# Fitting a minibinder to a phage baseplate protein

A methionine, with its flexible, sulfur-containing side chain, sits on a helix of the target, a phage baseplate protein from Oceanospirillaceae. The binder is a helical miniprotein of 73 residues. Every structure and outcome here is a computer prediction, with no binding measured.

Target sequence: MIGLSRKTGQLLSGWDYFTELAEDALTTQLGSREKRRDYGSRLPELLSRITGDDVLMLAKVYAAQTFVHPPNNLAHFFKADRILAGRHDTGLWLKISGIWQGKPVQFEVSVYANRP

Starting binder: QKLSRRIFREIFEELRELFEELMAEREEEEGEELSEEERREKFEEFVEYEFRLLADDEEMLREMMEEFREFMQ

Here is the predicted structure of the unmutated complex.
Amino acid sequence: MIGLSRKTGQLLSGWDYFTELAEDALTTQLGSREKRRDYGSRLPELLSRITGDDVLMLAKVYAAQTFVHPPNNLAHFFKADRILAGRHDTGLWLKISGIWQGKPVQFEVSVYANRP
Amino acid sequence: QKLSRRIFREIFEELRELFEELMAEREEEEGEELSEEERREKFEEFVEYEFRLLADDEEMLREMMEEFREFMQ
């Protein structure tokens, strides 16, 4: 798999490109993309309730949903097997472990308040 | 304590909704409708997989599965 990085404009392939796709899906509010209204996650919704007792477990639930949600097209490449969540000063962090193309992998994504 | 009954119910409802979405897409692609028993078995497998992602350890996973089984009675 290959594509342009939305951060740098350079070509990415393989795992590097996948992690950008996953970050995009996790940080995009469902319904916010005009031509892809069923794309994304509910993770941005949690930023309005960041101090709630249930927010970290819901973050793990919403992240898990994102990887299997068919419109996101991530399940073909990656199967999650563990998700950890926490808070930082500007939002939420996730540490995600799983299997990508037969190899165990781990990566981290942050969901920021006021992200442009 | 990391999980209350209220939060468990919210998680369960989210998983049920996701399962229904996956089943609807499968039925559209394959044209196959599962029996109520087959659907229940698939749902239980799906829930166990998802709870394994969410639980901090095996003790928490066991507690979540116990709550799920009680709910399904």

Each mutant is compared with the parent sequence, the best design up to that point. Substitutions are always in the binder, which begins without a reliable position on the target.

## Mutant 1

Neither Leu22 in the binder's first helix nor Leu53 in its second has established contacts. What do the aromatic rings of p.Leu22Trp + p.Leu53Phe do?

Prediction: Binding is modelled as weaker. The placement remains uncertain, and neither substitution can be blamed alone.

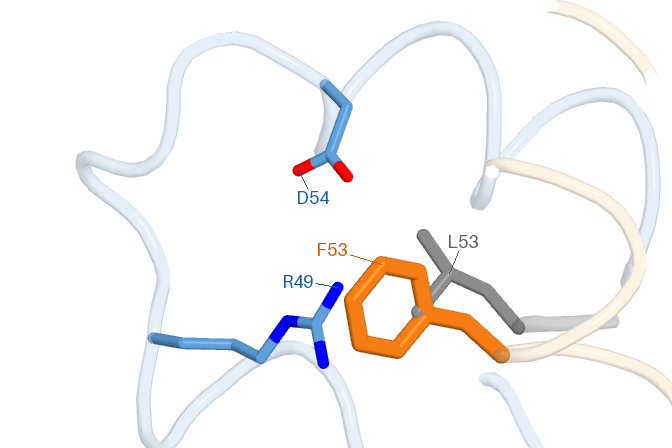
In p.Leu53Phe, shown with target Arg49 and Asp54 and the old binder overlaid on the new pose, the old side chain is gray, the new orange and the target blue. Each close-up shows one of several predicted models, with close polar atoms joined by dashes; the discussion ignores those that don't recur across predictions.

## Mutant 2

Binder Ile11 and Leu15, a turn apart in the first helix, have no known partners. How does the more polar pair p.Ile11Tyr + p.Leu15Arg fare?

Prediction: The pair is predicted to destabilize the complex. Losing aliphatic side chains may disturb helix packing, but no dependable pose shows this.

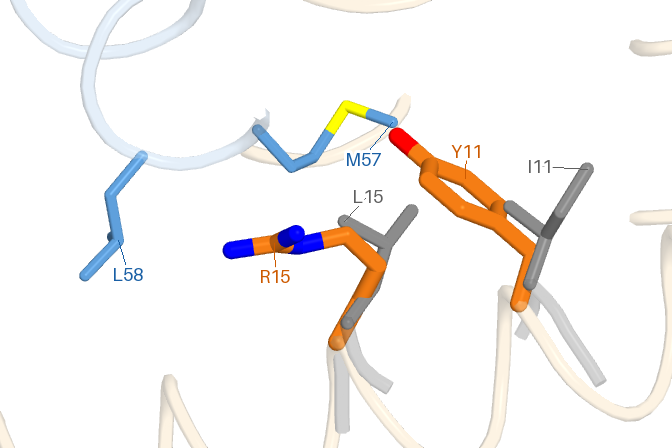
The substitutions p.Ile11Tyr + p.Leu15Arg appear with target Met57 and Leu58, the old binder overlaid on the new pose.

## Mutant 3

Binder Leu15 is still unplaced. Does p.Leu15Met, hydrophobic but unbranched, make a difference?

Prediction: Computed binding is about the same, and the binder finds no definite position.

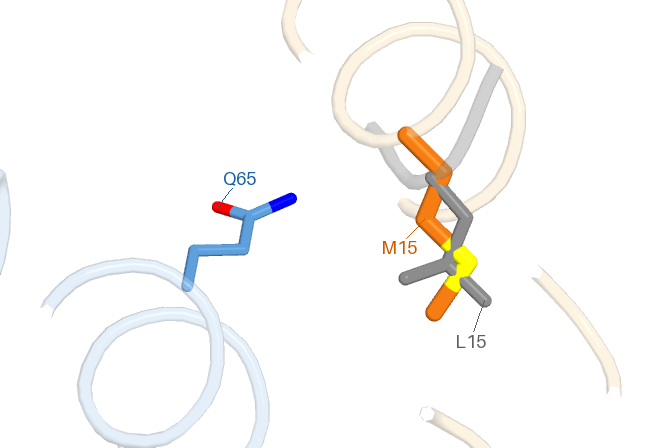
Target Gln65 is drawn with p.Leu15Met.

## Mutant 4

Leu54, in the binder's second helix, has no assignable contacts. What follows when p.Leu54Glu puts a charge there?

Prediction: Predicted binding is weaker. The pose stays unresolved, though the result suggests a preference for a nonpolar side chain.

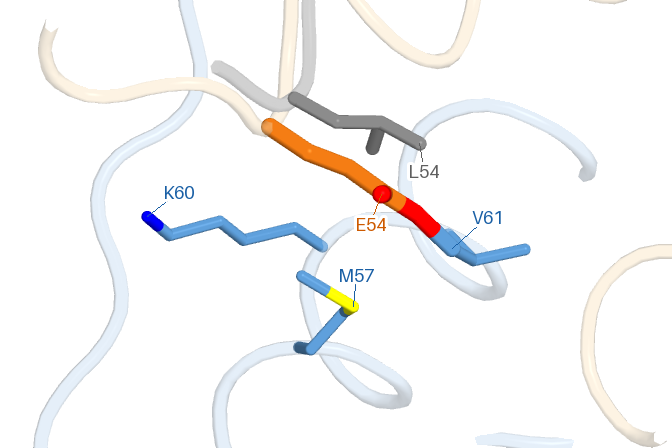
Target Met57, Lys60 and Val61 accompany p.Leu54Glu.

## Mutant 5

Binder Ile11 also lacks a defined partner. What does trimming one carbon with p.Ile11Val do?

Prediction: Modelled binding hardly changes, and there is still no trustworthy interface to inspect.

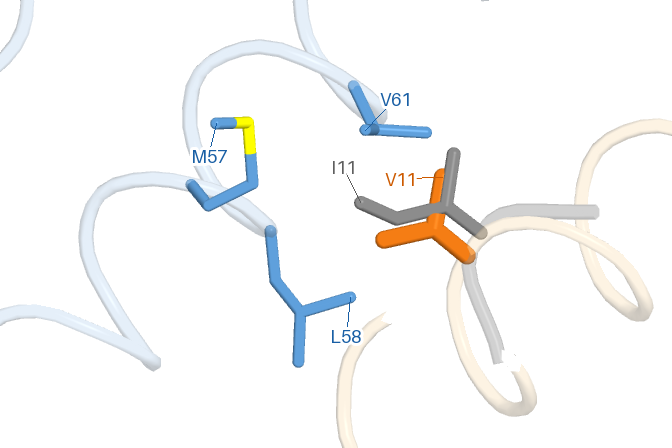
The substitution p.Ile11Val is shown with target Met57, Leu58 and Val61.

## Mutant 6

Ile7 and Leu22 lie toward opposite ends of the binder's first helix, their contacts unknown. How does p.Ile7Arg + p.Leu22Arg compare?

Prediction: Together the arginines are predicted to destabilize the complex. Charges may suit these hydrophobic positions poorly, but the uncertain pose leaves the cause open.

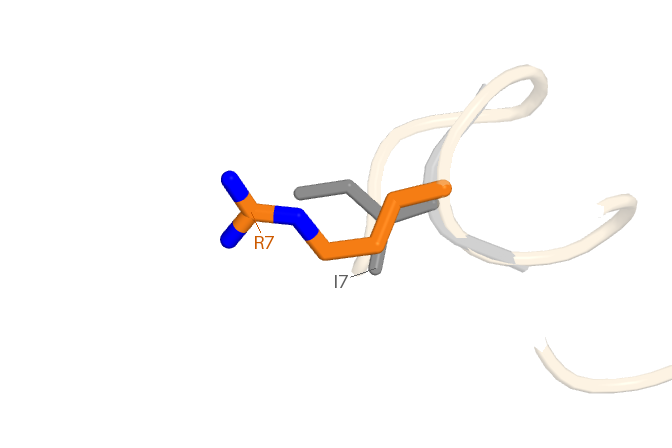
The view of p.Ile7Arg overlays the old binder on the new pose, with no target residue near enough to draw.

## Mutant 7

Binder Leu54 remains without a clear partner. What happens when p.Leu54Ile moves its branch point closer to the backbone?

Prediction: Predicted binding is stronger, and this becomes the parent sequence. The binder now has a credible pose, with Ile54 against target Met57, Lys60 and Val61 and a backbone hydrogen bond linking it to Lys60. This largely nonpolar patch could explain why glutamate fares badly, while the gain over leucine suggests that shape matters too.

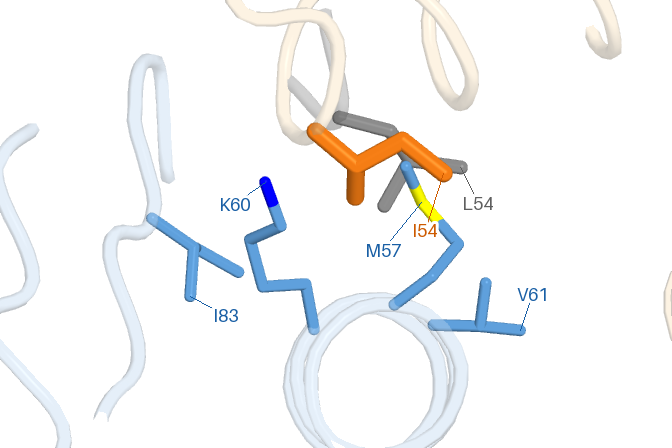
Target Met57, Lys60, Val61 and Ile83 are drawn with p.Leu54Ile.

## Mutant 8

Arg52, in the binder's second helix, makes no lasting target contact. Does removing its charge with p.Arg52Gln matter?

Prediction: Computed binding stays roughly level. Gln52 only grazes target Asp81, so the position seems peripheral.

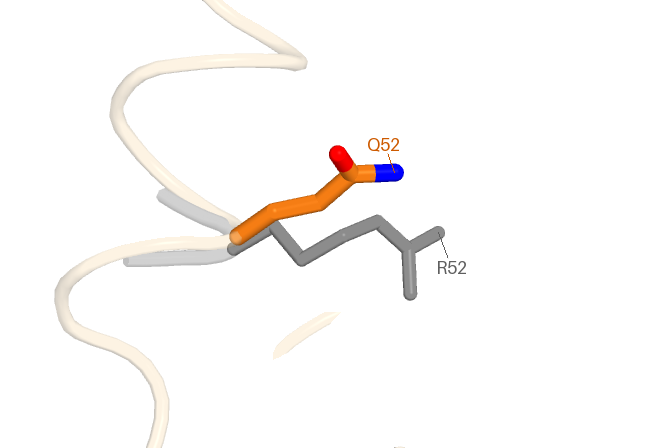
No target residue lies close enough to be drawn with p.Arg52Gln.

## Mutant 9

Leu3, in the binder's opening loop, rests on target Met57. What is the effect of p.Leu3Phe?

Prediction: Little changes in predicted binding. Phe3 has no consistent contact, but binder Ile11 now reaches Met57, perhaps offsetting the loss.

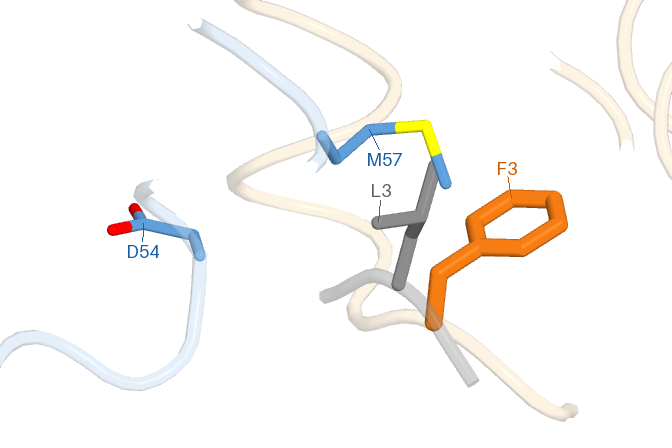
The substitution p.Leu3Phe appears with target Asp54 and Met57.

## Mutant 10

Binder Leu53 lies against target Ala64, Ala80 and Asp81, and its backbone hydrogen-bonds to that of Ile83 in a target strand. What does shortening it with p.Leu53Ala do?

Prediction: Modelled binding is weaker. The pose becomes unreliable again, suggesting that this parent sequence depends on the leucine's packing.

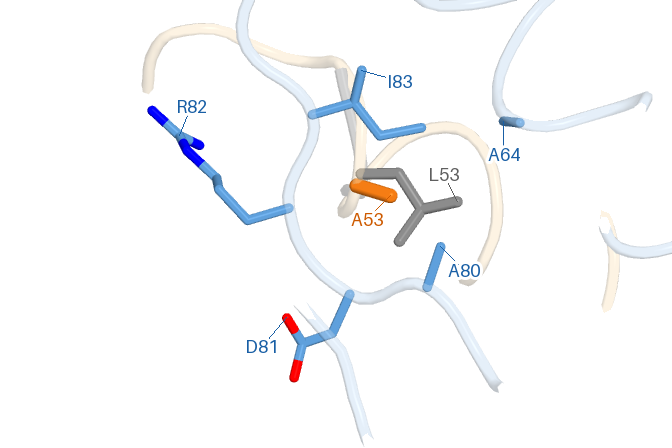
Target Ala64, Ala80, Asp81, Arg82 and Ile83 are drawn with p.Leu53Ala.

## Mutant 11

Binder Ile7 touches target Asp54 and Leu58, while binder Leu18 touches target Gln65 and Val68. How does p.Ile7Leu + p.Leu18Met fare?

Prediction: The pair is predicted to stabilize the complex greatly and is carried forward. Both positions keep their partners, with Leu7 adding target Met57 and Met18 adding target His69. Binder Ile11 also settles onto Met57. Leucine's affinity for helical conformations and methionine's longer reach may seat the first helix better, though their contributions cannot be separated.

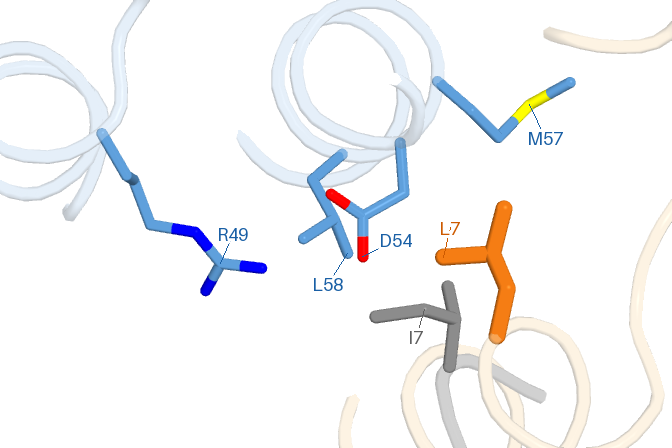
The substitution p.Ile7Leu is shown with target Arg49, Asp54, Met57 and Leu58.

## Mutant 12

Binder Arg52 now brushes target Asp81. What comes of p.Arg52Lys, which keeps the positive charge?

Prediction: Predicted binding is essentially unchanged. Lys52 makes the same marginal contact, again suggesting a position outside the main interface.

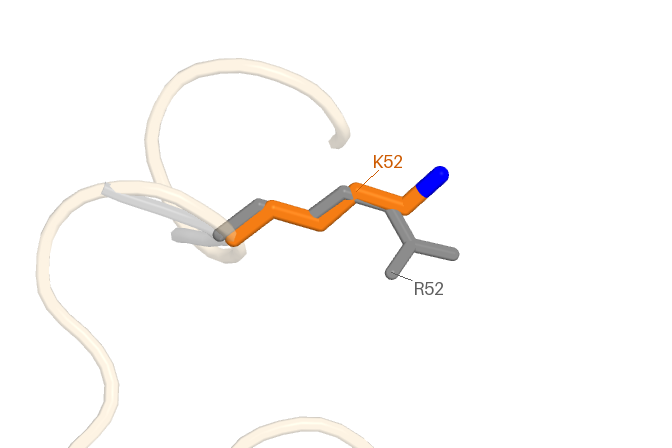
The close-up of p.Arg52Lys has no target residue within drawing range.

## Mutant 13

Binder Leu53 still meets target Ala64, Ala80 and Asp81 and bonds to the Ile83 backbone. What does p.Leu53Ala do alongside binder Leu7 and Met18?

Prediction: This time computed binding is stronger, and Ala53 joins the parent sequence. It retains the Asp81 contact and the backbone bond. Binder Met18 takes over target Ala64, and binder Tyr49 moves onto target Ala80 and Asp81. Meanwhile binder Leu22 leaves target Pro70, and binder Ile54 leaves target Val61. With the first helix better anchored, a small side chain probably lets neighbors close in without the pose being lost.

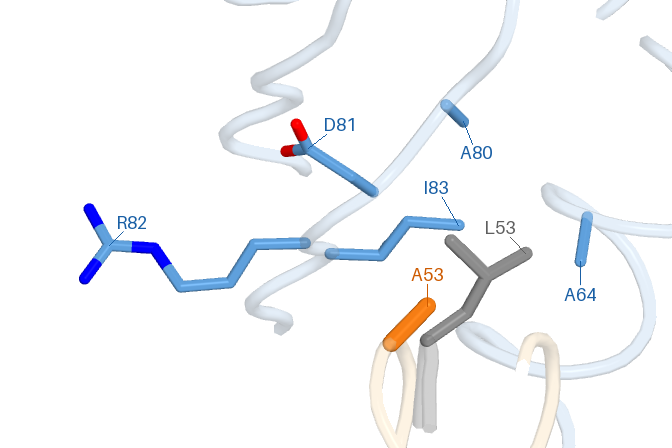
Target Ala64, Ala80, Asp81, Arg82 and Ile83 appear with p.Leu53Ala in the Leu7 and Met18 background.

## Mutant 14

Binder Ile11 now sits against target Met57 and Val61. How does p.Ile11Val compare in this setting?

Prediction: Modelled binding is much as before. Val11 holds Val61 but lets go of Met57, so that contact appears dispensable.

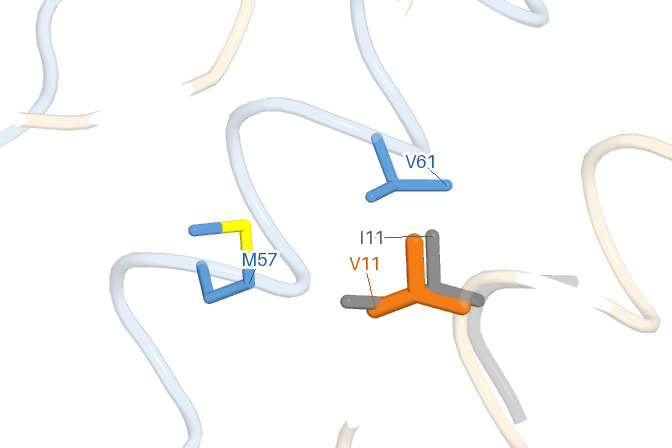
Target Met57 and Val61 are drawn with p.Ile11Val.

## Mutant 15

The parent sequence keeps Ile11 on target Met57 and Val61. What does the larger side chain of p.Ile11Trp do?

Prediction: Predicted binding is far weaker. Trp11 touches only Val61, as valine does, so losing Met57 is unlikely to be the cause. The ring more probably displaces the helix: binder Glu10, Glu14 and Met18 lose target Leu58, Val61 and Ala64, respectively. New contacts from binder Met18 to target His69 and binder Leu22 to target Pro70 evidently do not compensate.

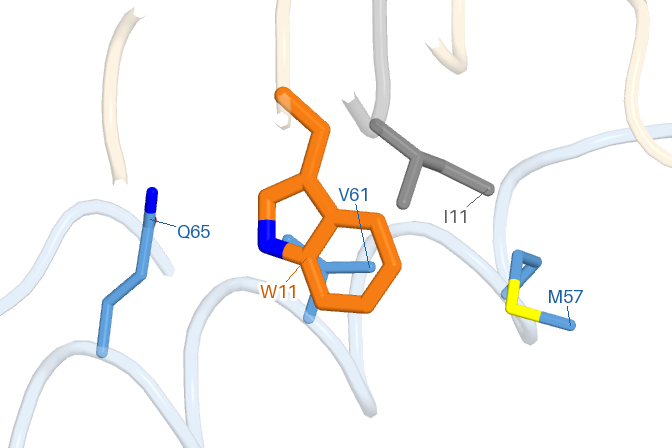
The substitution p.Ile11Trp is shown with target Met57, Val61 and Gln65.

## Mutant 16

Binder Glu10 leans on target Leu58, and Glu50 in the binder's second helix skims target Ala64 and Val68. What is the result of p.Glu10Arg + p.Glu50Gln?

Prediction: The pair is predicted to stabilize the complex and is kept. Arg10 retains Leu58 and hydrogen-bonds to target Tyr62, despite approaching the like charge of target Arg42. Gln50 stays marginal, while binder Phe46 gains target Val68 and binder Met64 gains target Met57. The new hydrogen bond may help, as may removing a charge near nonpolar residues, but neither substitution is tested alone.

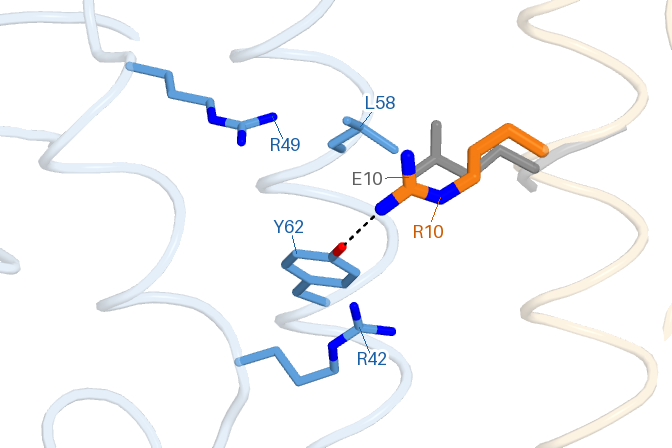
Target Arg42, Arg49, Leu58 and Tyr62 accompany p.Glu10Arg.

## What the predictions favor

Mutant 16 is the best design, with a confidently modelled interface and far stronger predicted binding than the start. It carries p.Ile7Leu + p.Glu10Arg + p.Leu18Met + p.Glu50Gln + p.Leu53Ala + p.Leu54Ile.

Final binder: QKLSRRLFRRIFEELREMFEELMAEREEEEGEELSEEERREKFEEFVEYQFRAIADDEEMLREMMEEFREFMQ

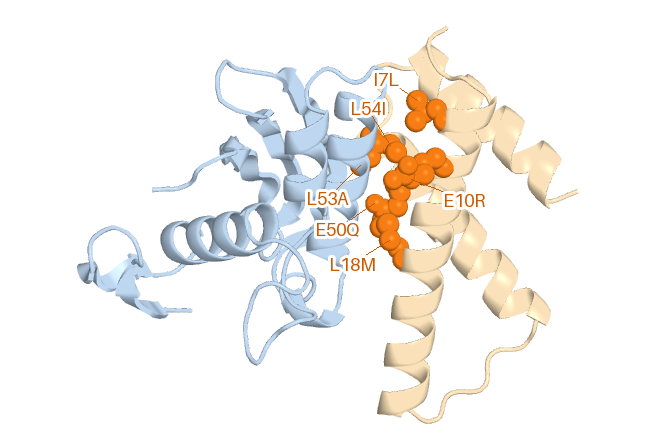
The whole final complex shows the target in pale blue and the binder in pale orange, with side chains that differ from the start as orange spheres.

The predictions favor moderately sized hydrophobic side chains along the target helix. Binder Leu7, Ile11, Ile54, Met60 and Met64 gather around target Met57, while binder Met18, Leu22 and Phe46 cover target Val68. Binder position 54 prefers isoleucine, and position 11 accepts isoleucine or valine.

At the target strand, they favor alanine at binder position 53, bonded through its backbone to target Ile83, with binder Tyr49 against target Lys79, Ala80 and Asp81. That preference appears only once binder Leu7 and Met18 are present.

Polar contacts border this core. Binder Arg6, Glu14 and Asp56 form salt bridges with target Asp54, Arg42 and Lys60, respectively, and binder Arg10 and Glu21 hydrogen-bond to target Tyr62 and His69. Of these binder positions, only 10 is varied.

The predictions argue against tryptophan at binder position 11, glutamate at 54, and shortening 53 before the first helix is anchored. Paired aromatic or charged replacements of the starting aliphatic residues also fare poorly, while the changes tried at binder positions 3 and 52 make little difference.